A binder at this site on a bacterial DUF2200 domain-containing protein faces a mixed surface, where hydrophobic side chains on helices and loops lie among acidic ones. Covering the former releases water, whereas covering the latter is costly unless they find polar partners. Variants of a 124-residue nanobody were ranked against this surface, each made from the best design so far. All structures were modeled, and all outcomes were predicted from those models rather than measured.

Target sequence: MENVIRWHTVYSQKELEEILEKPISYKEFFEKAPQLNKHRILIKGTICGVRVEEVKDPLMREIRYLDKLIDKLARGKPMDKILRN

Starting nanobody: QVQLVETGGGLVQPGGSLRLSCAASGFPFSVLSMGWARQVPGKGLEWVSYINYRGRAYYQSSVKGRFTISRDNAKSTVYLQMNSLKPEDTAVYYCARSISPLFIPSPLPYFDYWGQGTQVTVSS

Here is the predicted structure of the unmutated complex.
Amino acid sequence: MENVIRWHTVYSQKELEEILEKPISYKEFFEKAPQLNKHRILIKGTICGVRVEEVKDPLMREIRYLDKLIDKLARGKPMDKILRN
Amino acid sequence: QVQLVETGGGLVQPGGSLRLSCAASGFPFSVLSMGWARQVPGKGLEWVSYINYRGRAYYQSSVKGRFTISRDNAKSTVYLQMNSLKPEDTAVYYCARSISPLFIPSPLPYFDYWGQGTQVTVSS
Repeated sequence: MENVIRWHTVYSQKELEEILEKPISYKEFFEKAPQLNKHRILIKGTICGVRVEEVKDPLMREIRYLDKLIDKLARGKPMDKILRN
Repeated sequence: QVQLVETGGGLVQPGGSLRLSCAASGFPFSVLSMGWARQVPGKGLEWVSYINYRGRAYYQSSVKGRFTISRDNAKSTVYLQMNSLKPEDTAVYYCARSISPLFIPSPLPYFDYWGQGTQVTVSS
């Protein structure tokens, strides 16, 4: 879990642990991220009934990128098949 | 195959207690968030409680202080301890899985897999 979140948002482990201790919206979560990984745009495919690469709204697109990464993790894929370079 | 199997439902008098268990299989349980929802007669489906992958718990206002969600990652099991039960708690209770690392309750947390449900009846 933390490996995919930290790859996407560049939060340190400590930063991620701190921000997740309190209720937070996705908007604030991504706004406070140190950086968004430029390779996230390589994430493709369907999640929640939509193709990630076709999502227009910037916030919803970031959420769907993260949803897709976590879906692969939930399917038991190894990290090198989840993350994009 | 993802499976969620609820147990522990039954008939109980008002003021009583029940403990629901949800045995999970077919996925890496410790990395995902879990929750409970209920199908209440006349109200439809509503979320009850949610526990994130780190163990932080959230509760619907109507059950806060009476219900406690917990997880045991070693046993791949989620629990719902229900105390001070009331007739309005009568429902089919479903265990559910979420891929979201954040808790967003409106109108339901996103749940992608559901158990079969267990009946809880609170009556004299």

Numbering is sequential along each chain and follows no antibody scheme.

## Step 1: R97F

Binder Arg97, at the base of CDR3, only grazed target Ala74. With R97F engineered in, the nanobody was predicted to be a looser partner, and the starting design was kept. The variant could not be placed reliably on the target, so contacts offered no explanation; the arginine may have supported the loop's shape.

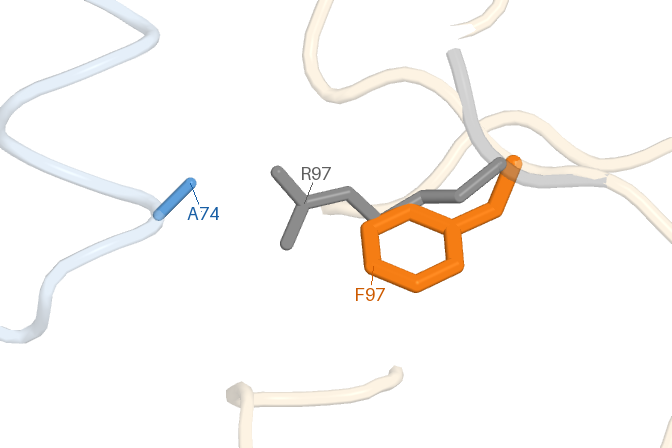
R97F laid onto the earlier pose near Ala74, with the old side chain gray, the new one orange and target residues blue. Throughout, dashed lines are the polar contacts of just the one model drawn; the discussion ignores those that don't recur across predictions.

## Step 2: P28T

In CDR1, Pro28 rested against target Ala74. Predicted affinity improved with P28T, which was carried forward. Thr28 kept that contact and added hydrogen bonding to the Ala74 backbone, including from its own main chain. Proline lacks both an amide hydrogen and a hydroxyl, which probably explained threonine's advantage.

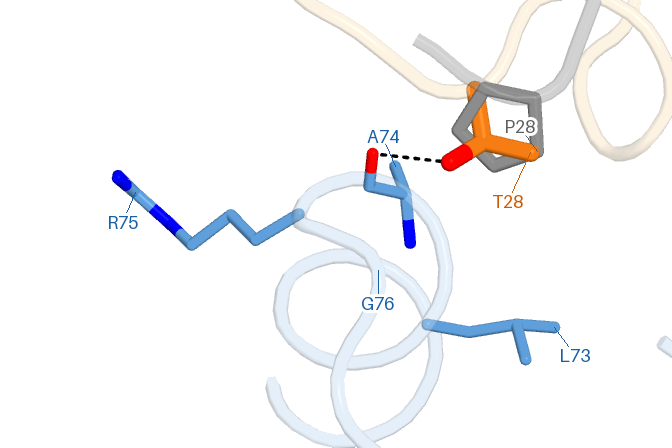
P28T with target Leu73, Ala74, Arg75 and Gly76.

## Step 3: I99L and F103L

In CDR3, Ile99 touched target Asp67, Ile70 and Asp71, and Phe103 touched target Pro23. Once both became leucine, binding was expected to increase greatly, and both mutations were kept. Leu99 additionally reached target Ile47, Leu103 added target Lys22, and binder Asn52 gained a hydrogen bond to the backbone of target Leu20. Better shape matching seemed likely, although this step alone could not apportion the credit.

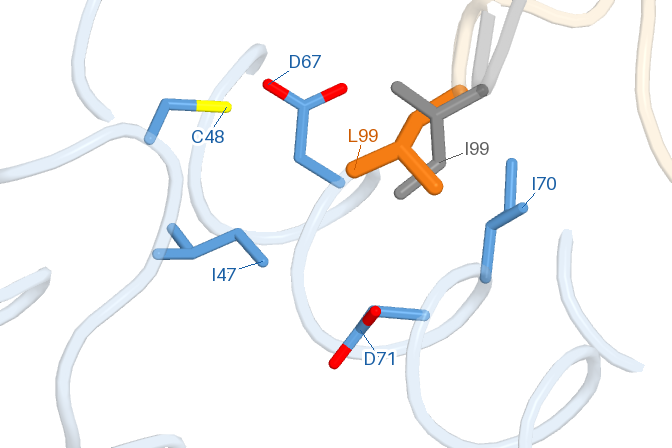
I99L with target Ile47, Asp67, Ile70 and Asp71.

## Step 4: I104P

Ile104 of CDR3 lay against target Pro23. Carrying I104P, the nanobody was modeled as an essentially unchanged partner, and isoleucine stayed. Pro104 only skimmed target Pro23 and Ile24, suggesting that close packing here mattered little.

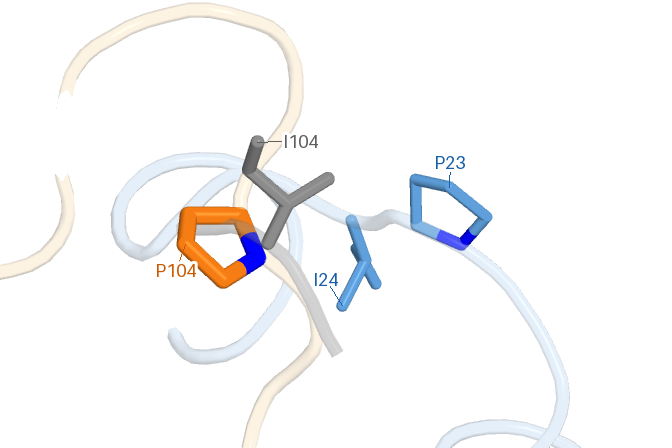
I104P with target Pro23 and Ile24.

## Step 5: L103F

Binder Leu103, which contacted target Lys22 and Pro23, was returned to phenylalanine. Computed affinity diminished versus the best design so far, so leucine remained. Phe103 touched only Pro23, and binder Asn52 lost its hydrogen bond. Leu103 thus contributed to the gain in step 3, perhaps because the larger ring altered how CDR2 sat.

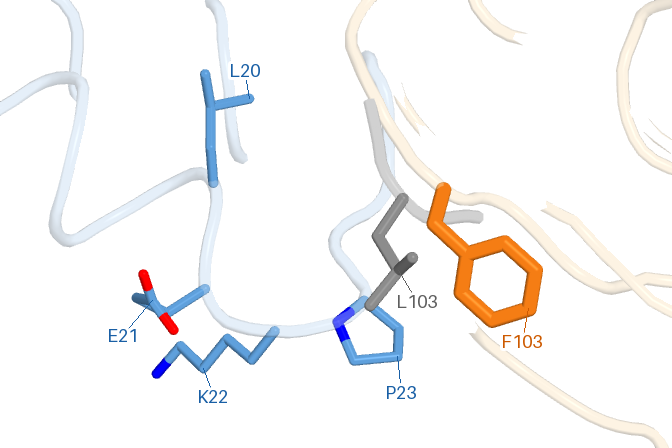
L103F with target Leu20, Glu21, Lys22 and Pro23.

## Step 6: Y53W and P107R

Tyr53 of CDR2 touched target Met1, Glu2 and Leu20 and hydrogen-bonded to Glu2; Pro107 of CDR3 had no persistent contact. For the double variant, binding was expected to decrease, and neither mutation was kept. Trp53 retained the neighbors but not the hydrogen bond, and Arg107 found no lasting partner. Losing the hydroxyl or loosening CDR3 could each have been responsible.

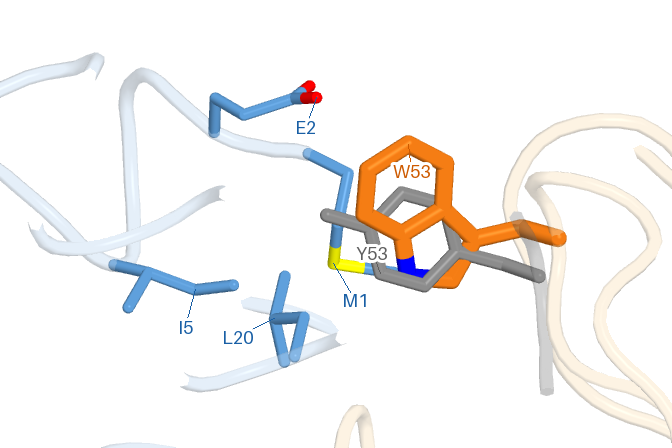
Y53W with target Met1, Glu2, Ile5 and Leu20.

## Step 7: Y110L

Tyr110 of CDR3 leaned on target Cys48. With Y110L introduced, the nanobody was predicted to bind about as tightly, and tyrosine stayed. Leu110 merely brushed target Arg64, so the ring's contact was probably dispensable.

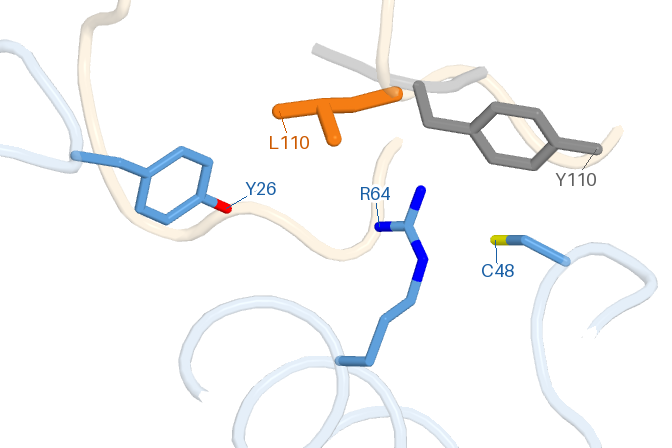
Y110L with target Tyr26, Cys48 and Arg64.

## Step 8: P101M

Pro101 of CDR3 sat among target Ile5, Leu66 and Ile70. Modeled affinity diminished with P101M, which was set aside. Met101 reached target Phe29 and made a main-chain hydrogen bond to target Tyr26, but left Ile70, while binder Asn52 lost its hydrogen bond. Compact, rigid proline may have fitted between these helices better.

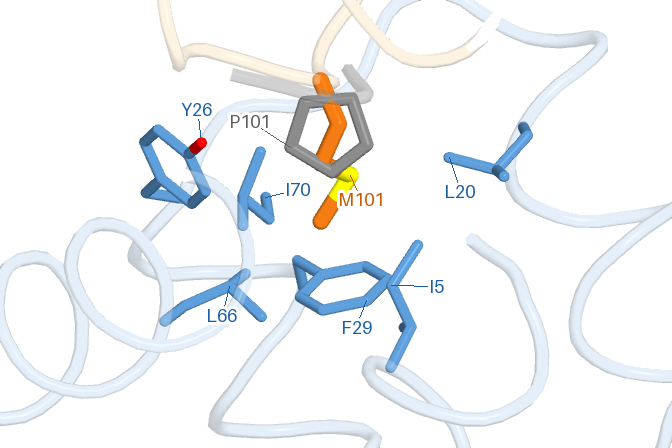
P101M with target Ile5, Tyr26, Phe29, Leu66 and Ile70.

## Step 9: S100Y

Ser100 of CDR3 touched and hydrogen-bonded to target Tyr26. Once tyrosine took its place, binding was expected to decrease, so serine was retained. Tyr100 still met Tyr26 but without the hydrogen bond, and binder Pro101 lost target Leu66. The long side chain probably put its hydroxyl out of position and nudged the loop.

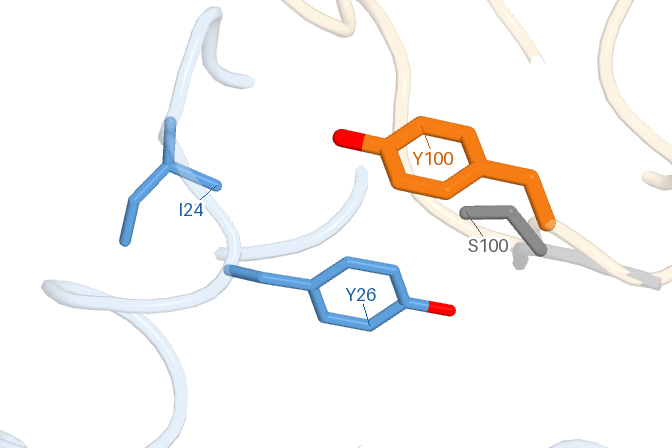
S100Y with target Ile24 and Tyr26.

## Step 10: Y53L and L102I

Binder Tyr53 engaged target Met1, Glu2 and Leu20, while Leu102 of CDR3 nestled against target Ile24, Tyr26 and Phe29. With both mutations, the nanobody was predicted to be a looser partner, and neither was adopted. Leu53 touched only Met1, losing the Glu2 hydrogen bond, whereas Ile102 kept leucine's partners. This pointed toward position 53 without isolating it.

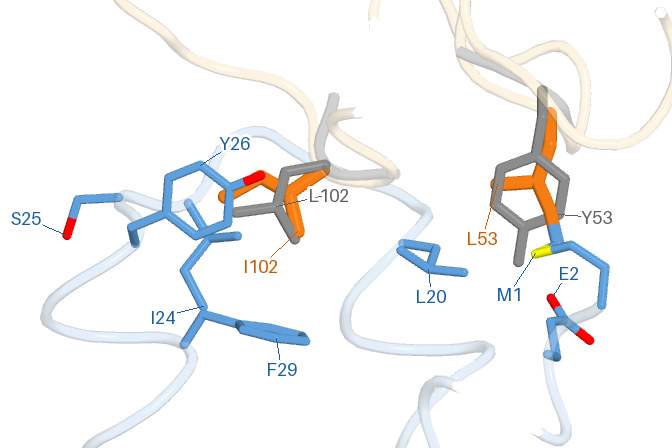
Y53L and L102I with target Met1, Glu2, Leu20, Ile24, Tyr26 and Phe29.

## Step 11: L32D

Leu32 of CDR1 abutted target Ala74. Predicted affinity fell sharply with L32D, and leucine stayed. Modeling yielded no dependable arrangement of the complex. A plausible reason was that a carboxylate beside alanine's methyl group would shed water without compensation.

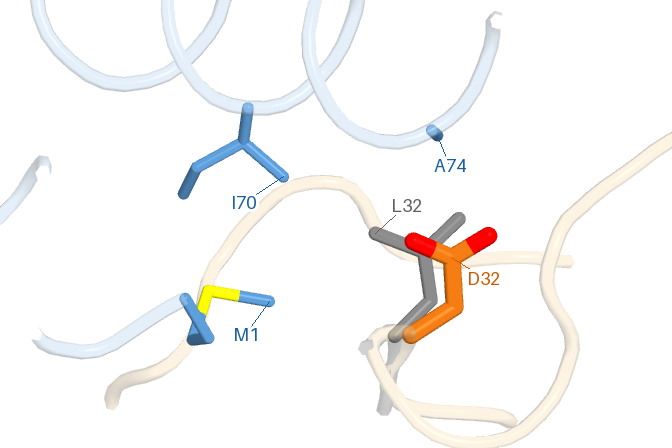
L32D with target Met1, Ile70 and Ala74.

## Step 12: S106N

Ser106 of CDR3 made no sustained contact with the target. For S106N, binding was expected to increase, and this variant became the best design so far. Asn106 also lacked a steady partner, so direct contacts did not explain the gain. The effect may have been indirect: binder Ile104 gained target Ser25, and binder Asp112 no longer lay near the like-charged target Asp71.

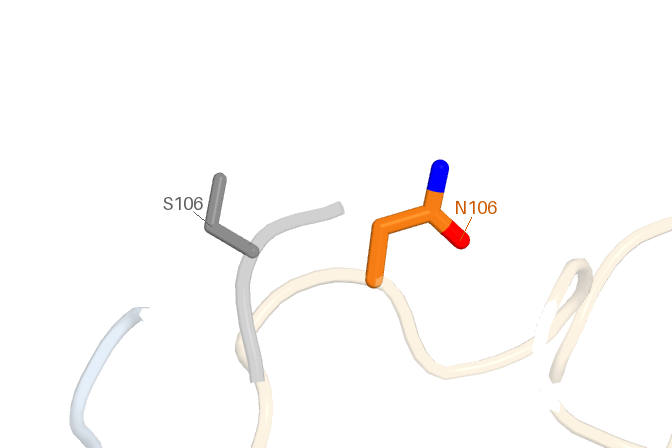
S106N, with the old binder laid onto the new pose and no target residue close enough to draw.

## Step 13: L99D and Y110H

Binder Leu99 contacted target Ile47, Asp67, Ile70 and Asp71, and binder Tyr110 now lay against target Tyr26. With these mutations engineered in, the nanobody was predicted to be a far looser partner, and both were dropped. Asp99 lost leucine's packing and sat near Asp67, while His110 still touched Tyr26. Charge repulsion and lost hydrophobic contact were the likely causes, although L99D was not tested alone.

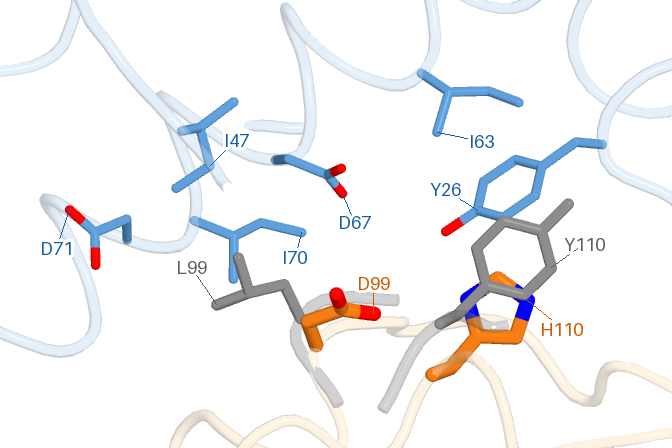
L99D and Y110H with target Tyr26, Ile47, Asp67, Ile70 and Asp71.

## Step 14: V31W

Val31 of CDR1 touched target Leu73 and Ala74. Computed affinity was roughly retained with V31W, which was not carried forward. Trp31 kept Leu73 and traded Ala74 for target Met1, apparently an even exchange.

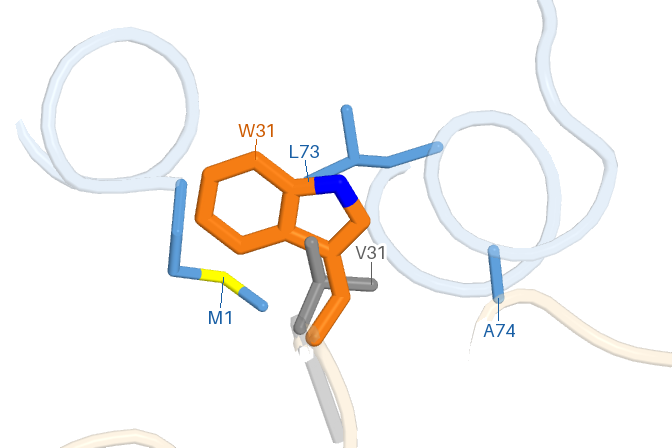
V31W with target Met1, Leu73 and Ala74.

## Step 15: I104V

Binder Ile104 now contacted target Ser25 and Tyr26. Once it was shortened to valine, binding was expected to stay about level, and isoleucine remained. Val104 touched only Tyr26; as with proline, reduced contact here seemed to cost little.

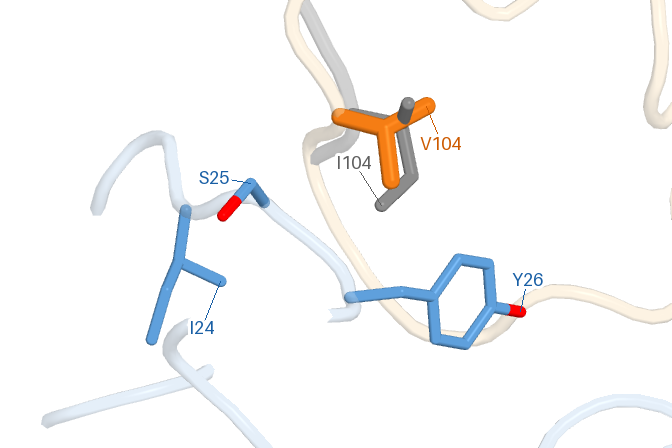
I104V with target Ile24, Ser25 and Tyr26.

## Step 16: R54Q and P101W

Arg54 of CDR2 formed a salt bridge with target Glu2 and touched Leu20; binder Pro101 met target Ile5, Leu66 and Ile70. The double variant was modeled as a much looser partner and was not kept. Gln54 reduced the salt bridge to a hydrogen bond. Trp101 added target Leu16, Leu20 and Phe29 but lost Ile70, and binder Asn52, Tyr58 and Ile104 lost contacts. Weaker charge pairing, crowding by tryptophan, or both could have accounted for the decline.

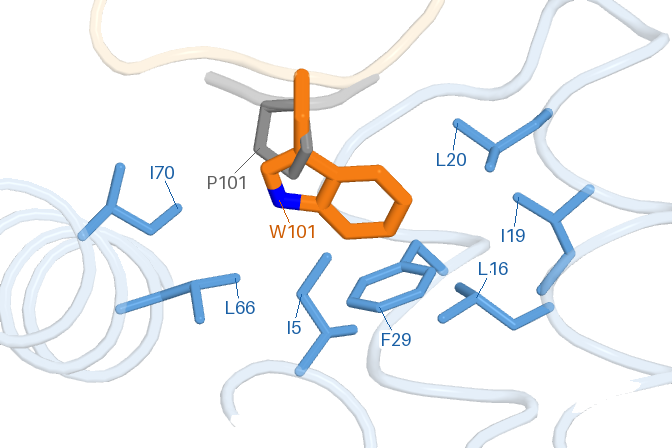
P101W with target Ile5, Leu16, Leu20, Phe29, Leu66 and Ile70.

## The resulting design

The best design overall carried P28T, I99L, F103L and S106N. It was predicted to bind far better than the start, through a confidently modeled interface.

Final nanobody: QVQLVETGGGLVQPGGSLRLSCAASGFTFSVLSMGWARQVPGKGLEWVSYINYRGRAYYQSSVKGRFTISRDNAKSTVYLQMNSLKPEDTAVYYCARSLSPLLIPNPLPYFDYWGQGTQVTVSS

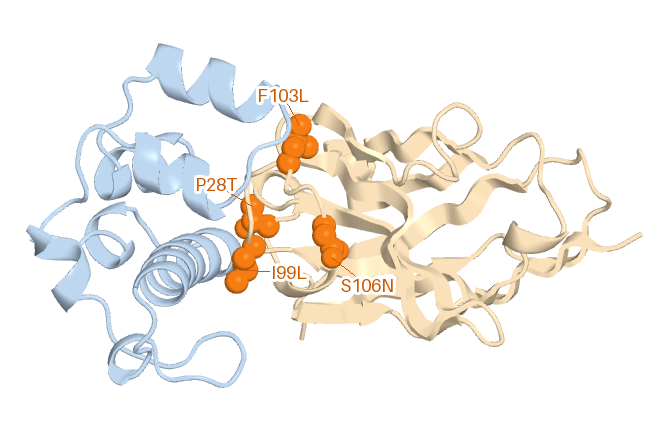
The final complex, with the target pale blue, the binder pale orange and side chains differing from the start as orange spheres.

The predictions favored a CDR3 with modestly sized hydrophobic side chains: Leu99 against target Ile47 and Ile70, Pro101 among the helices, Leu102 against target Ile24, Tyr26 and Phe29, and leucine over phenylalanine at 103. In CDR1, nonpolar Leu32 covered target Ala74. Around these, the favored design placed hydrogen-bonding groups, with Thr28 and Asn52 facing target backbone, Ser100 facing target Tyr26 and Tyr53 facing target Glu2, while Arg54 and Arg56 paired with target Glu2 and Glu21. Binder Arg97 and Asn106 were preferred despite little direct contact, and positions 31, 104 and 110 tolerated the single mutations tried. The predictions disfavored aspartate at 32 and bulkier residues at 100 or 101 and, on the weaker evidence of paired mutations, aspartate at 99 and replacement of Tyr53 or Arg54.